Student: The target is the TipAS antibiotic-recognition domain-containing protein from Heyndrickxia sporothermodurans.

Target sequence: MDKITNLLKESSFSVDLNETLTLHLQALEKDKERIEQSITAIKRVIKLLEKEGEVDSAILFSLIHGIQTENIQKEWMERHMLADVMEELSNKTEEEKITLDQTFIQLAKEVKQLYGKPVEDPKVQEMIKTYIEASFKFLGDDLMERLAETNVEELDVQELENMTSPFTEDEQDWLNQAMEYYMKQTESE

Starting minibinder: EEAFEKLVRKIMRKVPLNSLLGRIALYALWTIFRGMRKGGKSGAKLIIKASKVLIKIAKVVAKKAGPDEQREIESLIRAMLAYLPEYAARYYRR

Structure prediction before any mutation:
Amino acid sequence: MDKITNLLKESSFSVDLNETLTLHLQALEKDKERIEQSITAIKRVIKLLEKEGEVDSAILFSLIHGIQTENIQKEWMERHMLADVMEELSNKTEEEKITLDQTFIQLAKEVKQLYGKPVEDPKVQEMIKTYIEASFKFLGDDLMERLAETNVEELDVQELENMTSPFTEDEQDWLNQAMEYYMKQTESE
Amino acid sequence: EEAFEKLVRKIMRKVPLNSLLGRIALYALWTIFRGMRKGGKSGAKLIIKASKVLIKIAKVVAKKAGPDEQREIESLIRAMLAYLPEYAARYYRR
Repeated sequence: MDKITNLLKESSFSVDLNETLTLHLQALEKDKERIEQSITAIKRVIKLLEKEGEVDSAILFSLIHGIQTENIQKEWMERHMLADVMEELSNKTEEEKITLDQTFIQLAKEVKQLYGKPVEDPKVQEMIKTYIEASFKFLGDDLMERLAETNVEELDVQELENMTSPFTEDEQDWLNQAMEYYMKQTESE
Repeated sequence: EEAFEKLVRKIMRKVPLNSLLGRIALYALWTIFRGMRKGGKSGAKLIIKASKVLIKIAKVVAKKAGPDEQREIESLIRAMLAYLPEYAARYYRR
């Protein structure tokens, strides 16, 4: 506001006033969008807490950040020829999204209990199977077969900086090994 | 260890599992393993499509990484890109 007030003091700036107000409006519209994304994230987390009760703060922060970045990820997918994925996802209900979030909450709880066990342990593999099957069901069973041929393009990474994980690096490495083991052991069709 | 396994591990350390990108990366990895078990032209097609998706995600991860990790990820991407044409030539041409 002070910047706009100063510009109005000079007659030569009356030609630039429309441009200045347009830029300010665009900035306010971006701020409004961020607020709306934050409101959406908080509403979804409230619904998750009603179903799950107590959830660890690291898990909550990961969920909030993931929901807040959904529009950024959508735009990235559309620009980089993953529009088939976004079309499929536009048909998902809020309940389906909440159910998917519950699978992540369950994974995070089980990692706290199972971390340190051999990755081939049946309980570890069942945890992995449950998470992977829920994720792939949500994305669609034939996703990679259905994708159109695509060209590799340069990516804008700043849009993804707010992504967080509730797992330590050691927990993530253990999970990666468990997932690789699961994927190698699963028989095809 | 193969270059694509190392690349996936670097992606998964940077992209949260609950994110859309993380779930897509897991799906792509799953498709690569499935394509390797299936073999032939059909398997090669799956591997090539899934590898292209992983490379797009890996470029995002590389831009967020520090200079040394970025170079390592880019080296792995180059190794995969060099492998894919040779793999396709082996299985696509008849």

Tutor: All structures and binding effects here are predictions from modelled interfaces, not measurements.

Student: The first round is E5A+R13K+L26A+V60A. What do those binder residues touch?

Tutor: Glu5 forms a salt bridge with the target's Lys184, and Arg13 with its Glu169 and Asp173. Leu26 rests on target Phe136, Met179 and Met183, and Val60 on Trp76, Leu155 and Leu160. The combination is expected to hurt greatly, and yields no reliable bound structure. Two alanines probably hollow out hydrophobic contacts, though no single mutation can be blamed.

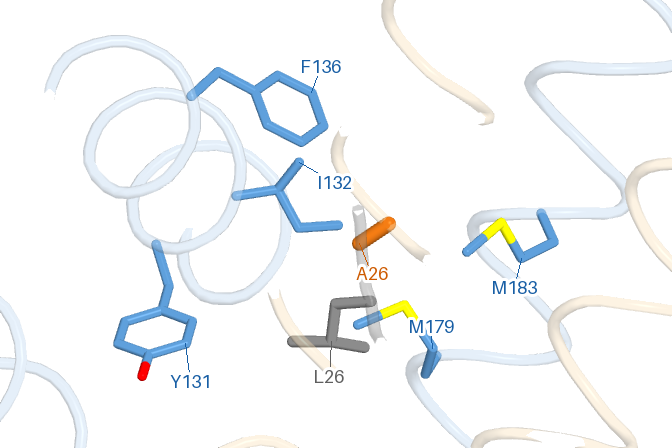
L26A near Phe136, Met179 and Met183, with the old side chain gray, the new one orange and target residues blue. Only one of the repeated predictions is pictured each time, with dashes for its possible hydrogen bonds; the text follows the consensus of the predictions, so the two can differ.

Student: What about S19T+L21F+F33Y+V60I?

Tutor: Ser19, in the loop before the binder's second helix, grazes target Gln73 and Met163. Leu21 contacts target Trp76 and Leu160, its backbone hydrogen-bonding to Gln73. Phe33 lies against Met183 and Lys184, and Val60 against Trp76, Leu155 and Leu160. This is a better predicted binder and becomes the reference, the design that subsequent mutations build on. Thr19 settles against Met163, Phe21 adds packing with Gln73, Tyr33 keeps the same partners, and Ile60 meets Trp76 and Val157. Slightly larger side chains may fill the site better.

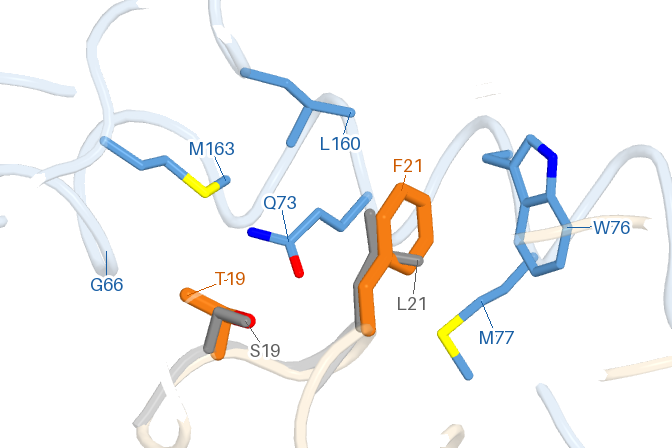
L21F and S19T near target Gln73, Trp76, Leu160 and Met163.

Student: And P16A+L20I+A28V?

Tutor: Pro16 touches the target's Met163 and Ser165, Leu20 its Gln73 and Met77, and Ala28 its Met144. The calculation disfavors this set. Ala16 retains only Met163, Val28 stays on Met144, and Ile20 shifts to Phe138, losing a backbone hydrogen bond to Gln73. The start of the second helix may fit less well.

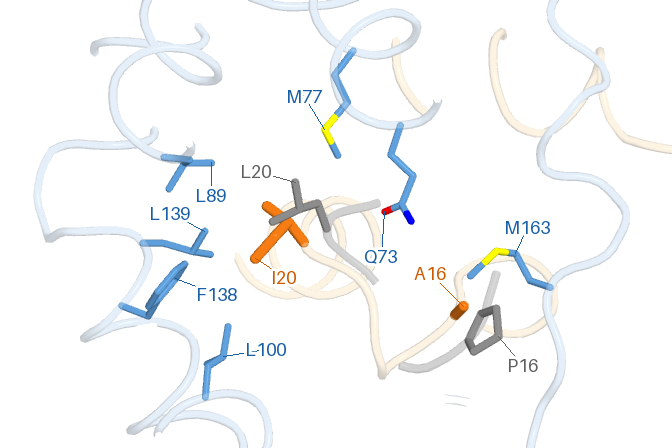
L20I and P16A near target Gln73, Met77, Phe138 and Met163.

Student: How does T19H+K49L+A50R+V53L fare?

Tutor: Thr19 leans on target Met163. In the binder's third helix, Lys49 meets target Glu145 and Ala148, Ala50 skims Met144, and Val53 sits against Met144, Leu147 and Ala148. The variant is far less likely to bind, by the model, which cannot place it convincingly. Crowding is plausible, since three side chains grow.

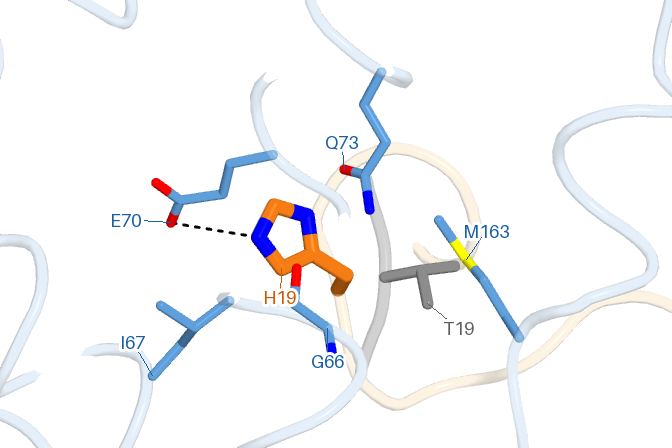
T19H near target Gly66, Glu70, Gln73 and Met163.

Student: What happens with M12L+L29F+I57K?

Tutor: Met12 contacts the target's Gln172 and Asn176, and Leu29 its Met183, while Ile57 has no consistent partner there. These mutations are predicted to be very damaging, with no dependable complex. Lys57 might disturb the binder's own packing, but that is conjecture.

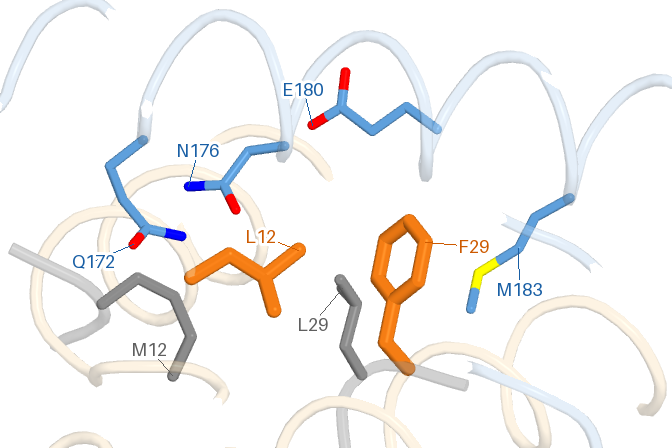
L29F and M12L near target Gln172, Asn176, Glu180 and Met183.

Student: Suppose L29I alone replaces the leucine against target Met183?

Tutor: That gives a poorer predicted binder. Ile29 still touches Met183, and other contacts are both gained and lost, so they offer no clear explanation. Branching close to the backbone may suit this helical position less.

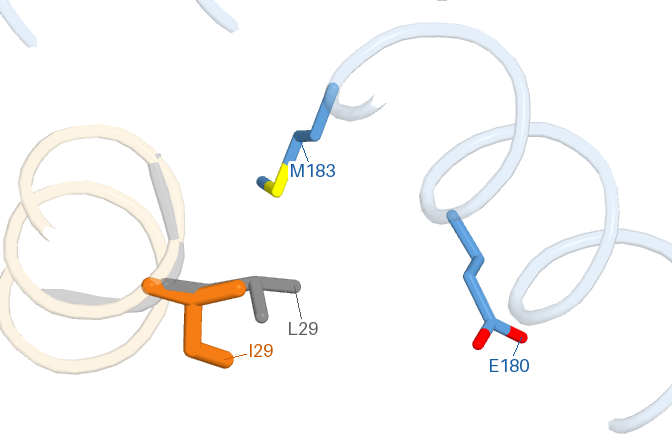
L29I beside target Glu180 and Met183.

Student: What does Y27R do?

Tutor: Tyr27, in the second helix, lies among target Phe136, Leu139, Leu143 and Met144 and hydrogen-bonds to the backbone of Gly140 and Asp141. Arginine is predicted to be tolerated, with no real gain, so the reference stands. It keeps Phe136 and Met144 and forms a salt bridge with Asp141, perhaps offsetting the lost packing and hydrogen bonds.

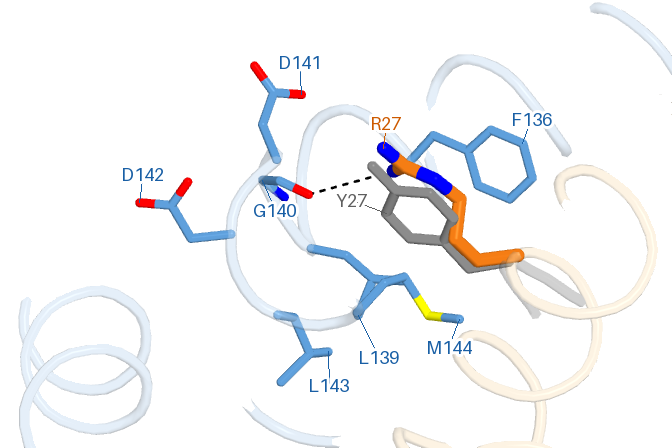
Y27R near target Phe136, Asp141 and Met144.

Student: How about N18V+K56I+K64Y?

Tutor: Asn18 hydrogen-bonds to target Ser62 and touches Phe104. Lys56 bonds to the backbone of target Leu147 and Thr150 and touches Val152, while Lys64 lies along Val157 and Glu161. The calculation strongly disfavors the trio. Val18 gains Tyr131, Pro166 and Phe167, and Tyr64 gains Leu160 and Met163, but Ile56 hardly reaches its neighbors. The new packing may not repay the lost hydrogen bonds and looser fit at 56.

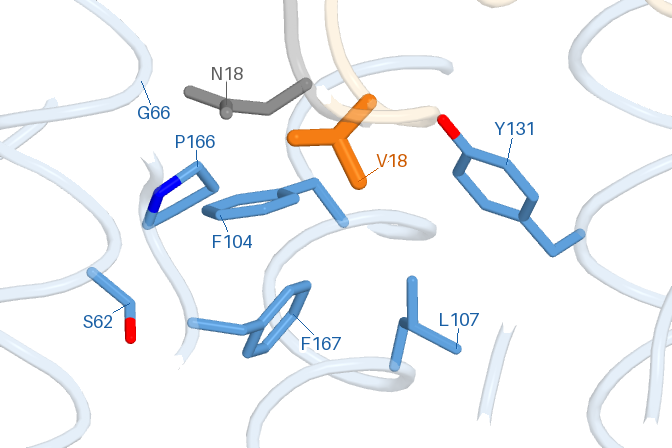
N18V near target Ser62, Phe104, Tyr131 and Phe167.

Student: And F21L+Y27V+K56L?

Tutor: Phe21 contacts target Gln73, Trp76 and Leu160, Tyr27 occupies the patch around Phe136, and Lys56 has those backbone bonds. Predicted binding is essentially unchanged, so the reference stays. Leu21 retains only Gln73, Val27 touches Ser135, Phe136, Leu139 and Met144, and Leu56 meets Thr150 and Val152. Gains could be masking losses, but the hydrogen bonds from 27 and 56 appear dispensable.

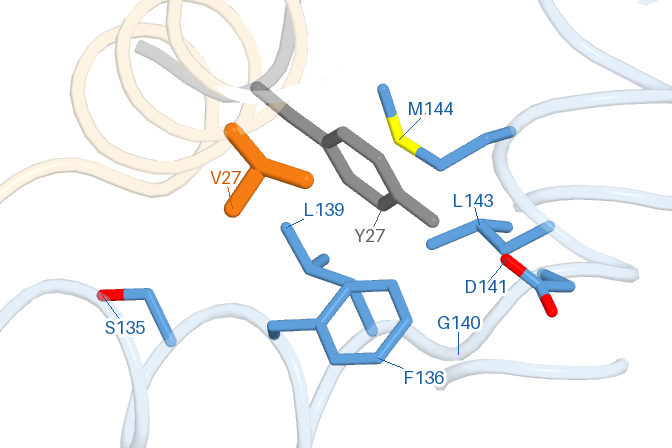
Y27V near target Ser135, Phe136, Leu139 and Met144.

Student: What if K56L comes in M36L+K56L+K64L?

Tutor: Met36 makes no stable contact with the target. Lys56 bonds to the target's Leu147 and Thr150, and Lys64 touches its Val157 and Glu161. This set is expected to help and becomes the reference. Leu36 stays clear of the target, Leu56 rests on Thr150, and Leu64 on Val157 and Leu160. Leucines may suit this largely nonpolar surface better than lysines, though the credit cannot be divided. Binder Asn18 loses its bonds to Ser62, so those too seem dispensable.

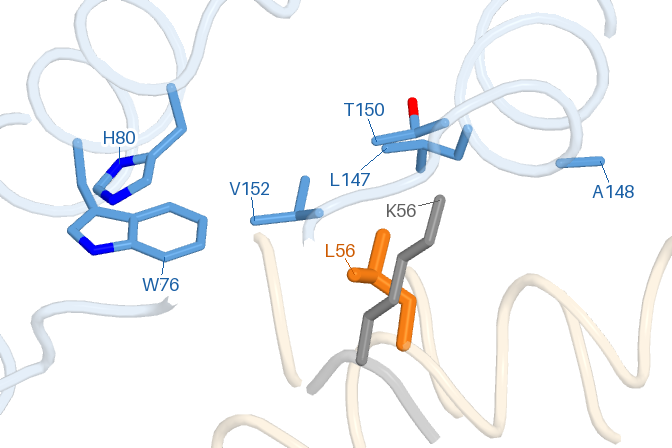
K56L near target Leu147, Thr150 and Val152.

Student: What about Y83R?

Tutor: Tyr83, in the binder's fourth helix, has no lasting contact with the target. Arginine is predicted to be advantageous and joins the reference. It has no steady partner either, so contacts do not explain the gain. An effect on the binder's fold or overall charge is possible.

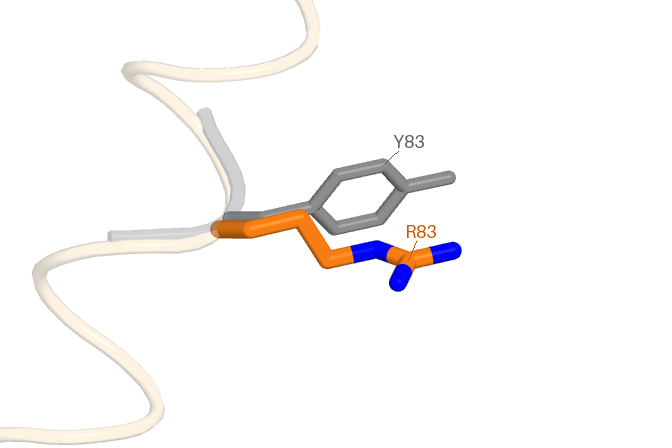
Y83R, with no target residue near enough to draw.

Student: How does R23V+Y27W+Y33D+K63L turn out?

Tutor: Arg23 hydrogen-bonds to the target's Tyr131 and Ser135 and lies against its Leu100 and Leu139. Tyr27 contacts Phe136, Leu139, Met144 and Asp141; Tyr33 covers Met183 and Lys184; and Lys63 touches Leu155 and Val157. The result is a much poorer predicted binder, without a trustworthy placement. Valine cannot reproduce arginine's reach or bonds, and aspartate puts charge beside a methionine, so either could contribute.

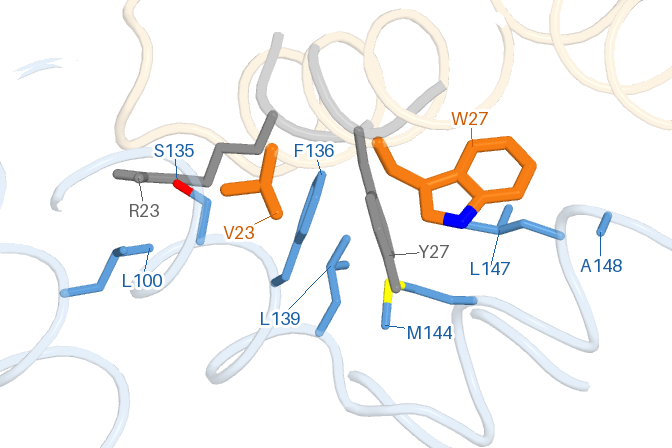
Y27W and R23V near target Leu100, Ser135, Phe136 and Met144.

Student: And R13E+R37E+L64V?

Tutor: Arg13 pairs with target Asp173, Arg37 bonds to the backbone of target Met183 and Gln185, and Leu64 contacts Val157, Leu160 and Glu161. The design is much less likely to bind, by the model. Glu13 loses the salt bridge, Glu37 only touches Thr186, and Val64 scarcely reaches the target. Glutamate probably suits neither an acidic neighbor nor backbone carbonyls, which need hydrogen-bond donors.

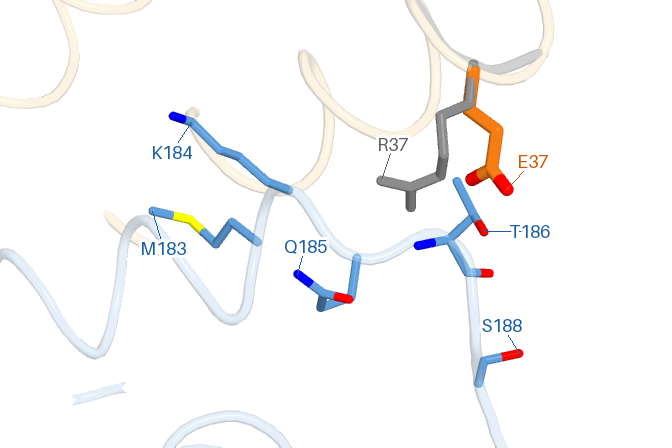
R37E near target Met183, Gln185 and Thr186.

Student: What follows from Y27F+W30M+Y33K?

Tutor: Tyr27 bonds to target Asp141 beside Phe136, Trp30 spans the target's Phe136 and Met183, and Tyr33 covers its Met183 and Lys184. These mutations are expected to hurt badly. Phe27 keeps the packing without the bond, Met30 trades Met183 for Ile132, and Lys33 holds Met183 and pairs with Glu187. Binder Glu5 also loses its salt bridge to Lys184. Since Val27 was tolerated in another combination, losing the rings at 30 and 33 seems the likelier cause.

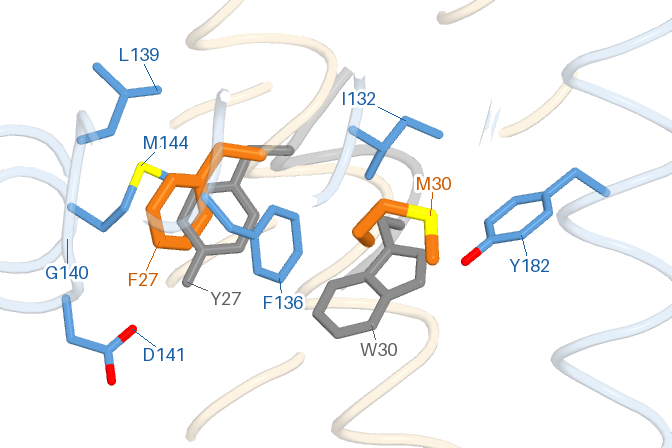
Y27F and W30M near target Ile132, Phe136 and Asp141.

Student: Does K63R change anything?

Tutor: Lys63 lies along target Leu155 and Val157. The calculation is about indifferent to the swap, and lysine stays. Arg63 keeps both contacts and adds a bond to the Leu155 backbone, apparently worth little. The nonpolar stem that both share may be what counts.

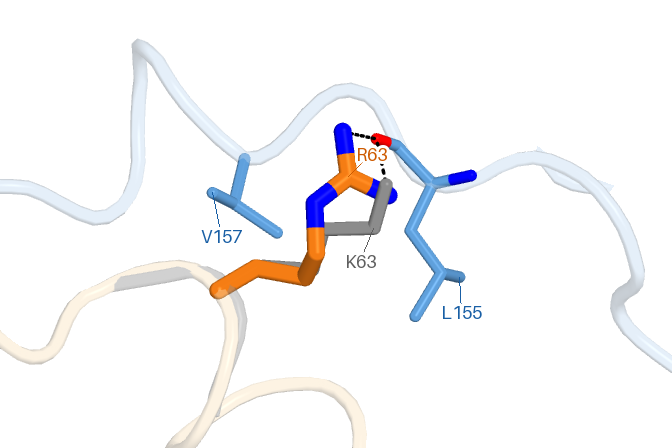
K63R beside target Leu155 and Val157.

Student: What about M12L+L17P+T19S+Y33F?

Tutor: Met12 touches target Asn176, and Leu17 nestles among target Leu107, Tyr131 and Phe167. Thr19 now contacts Gly66 and Thr69 and bonds to Gln73, while Tyr33 covers Met183 and Lys184. The set is predicted to be damaging. Leu12 and Phe33 keep those partners, but Pro17 loses packing with Leu107 and Tyr131 while gaining Gln172, and Ser19 only brushes the target. That suggests a less snug loop.

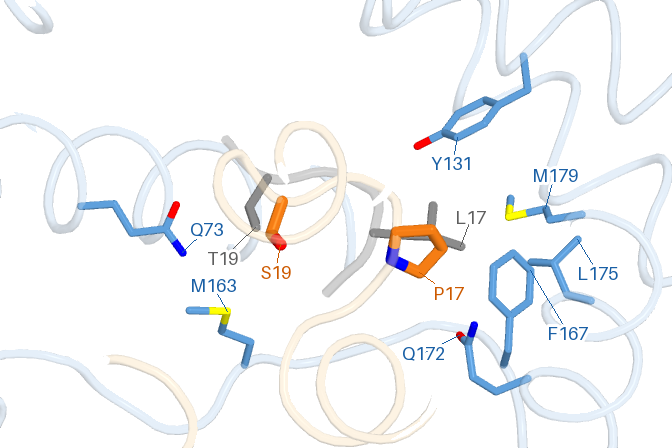
L17P and T19S near target Gln73, Tyr131, Phe167 and Gln172.

Student: And L17A+R23H+L29I+I60S?

Tutor: Leu17 sits among the target's Leu107, Tyr131 and Phe167, and Arg23 bonds to its Tyr131 and Ser135. Leu29 touches Met183, and Ile60 touches Trp76. The calculation heavily disfavors this variant. Ala17 retains only Tyr131, His23 loses the Tyr131 bond, Ile29 stays on Met183, and Ser60 replaces packing with a hydrogen bond to Trp76. L29I was disfavored alone, and reduced hydrophobic burial probably adds to the cost.

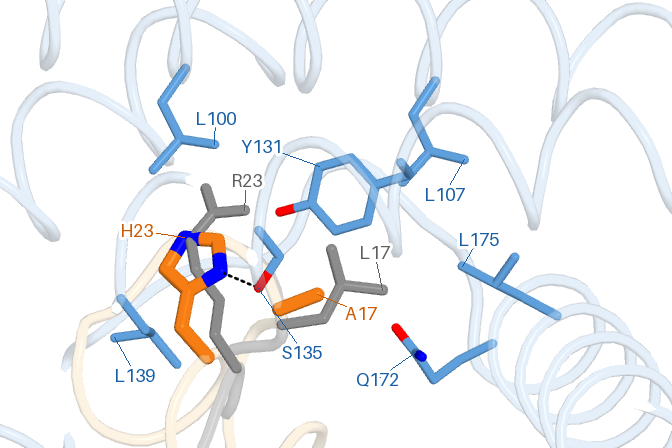
R23H and L17A near target Leu107, Tyr131 and Ser135.

Student: Which design comes out best overall?

Tutor: The reference carrying S19T+L21F+F33Y+V60I+M36L+K56L+K64L+Y83R. It is a far better predicted binder than the start, and its interface is modelled with confidence.

Final sequence: EEAFEKLVRKIMRKVPLNTLFGRIALYALWTIYRGLRKGGKSGAKLIIKASKVLILIAKIVAKLAGPDEQREIESLIRAMLARLPEYAARYYRR

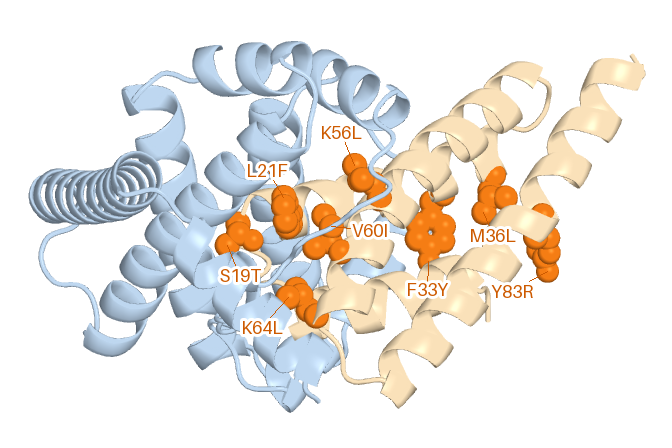
The final complex, with the target pale blue, the binder pale orange and side chains that differ from the start as orange spheres.

Student: So what does this target want from a binder?

Tutor: The predictions favor broad hydrophobic contact from the binder's first loop and its second and third helices. In the loop, that means Leu17 against target Tyr131 and Phe167, and Thr19 near Gln73. In the second helix, it means Leu20 and Phe21 around target Met77, with Leu26, Leu29 and the aromatic Trp30 and Tyr33 along the Phe136 and Met183 surface. In the third, nonpolar residues at 53, 56, 60 and 64 cover target Met144, Val152, Trp76 and Val157.

Among polar contacts, the predictions favor keeping binder Arg13 at Asp173, Arg23 at Tyr131 and Ser135, and Arg37 at the backbone near Met183. Position 27 accepts tyrosine or arginine, 63 accepts lysine or arginine, and Arg83 is favored outside the interface.

They argue against isoleucine at 29, acidic residues at 13 and 37, very small side chains at 17, 26 and 60, and losing the rings at 30 and 33. Apart from positions 27, 29, 63 and 83, these preferences are inferred from contacts and grouped mutations, so they remain tentative.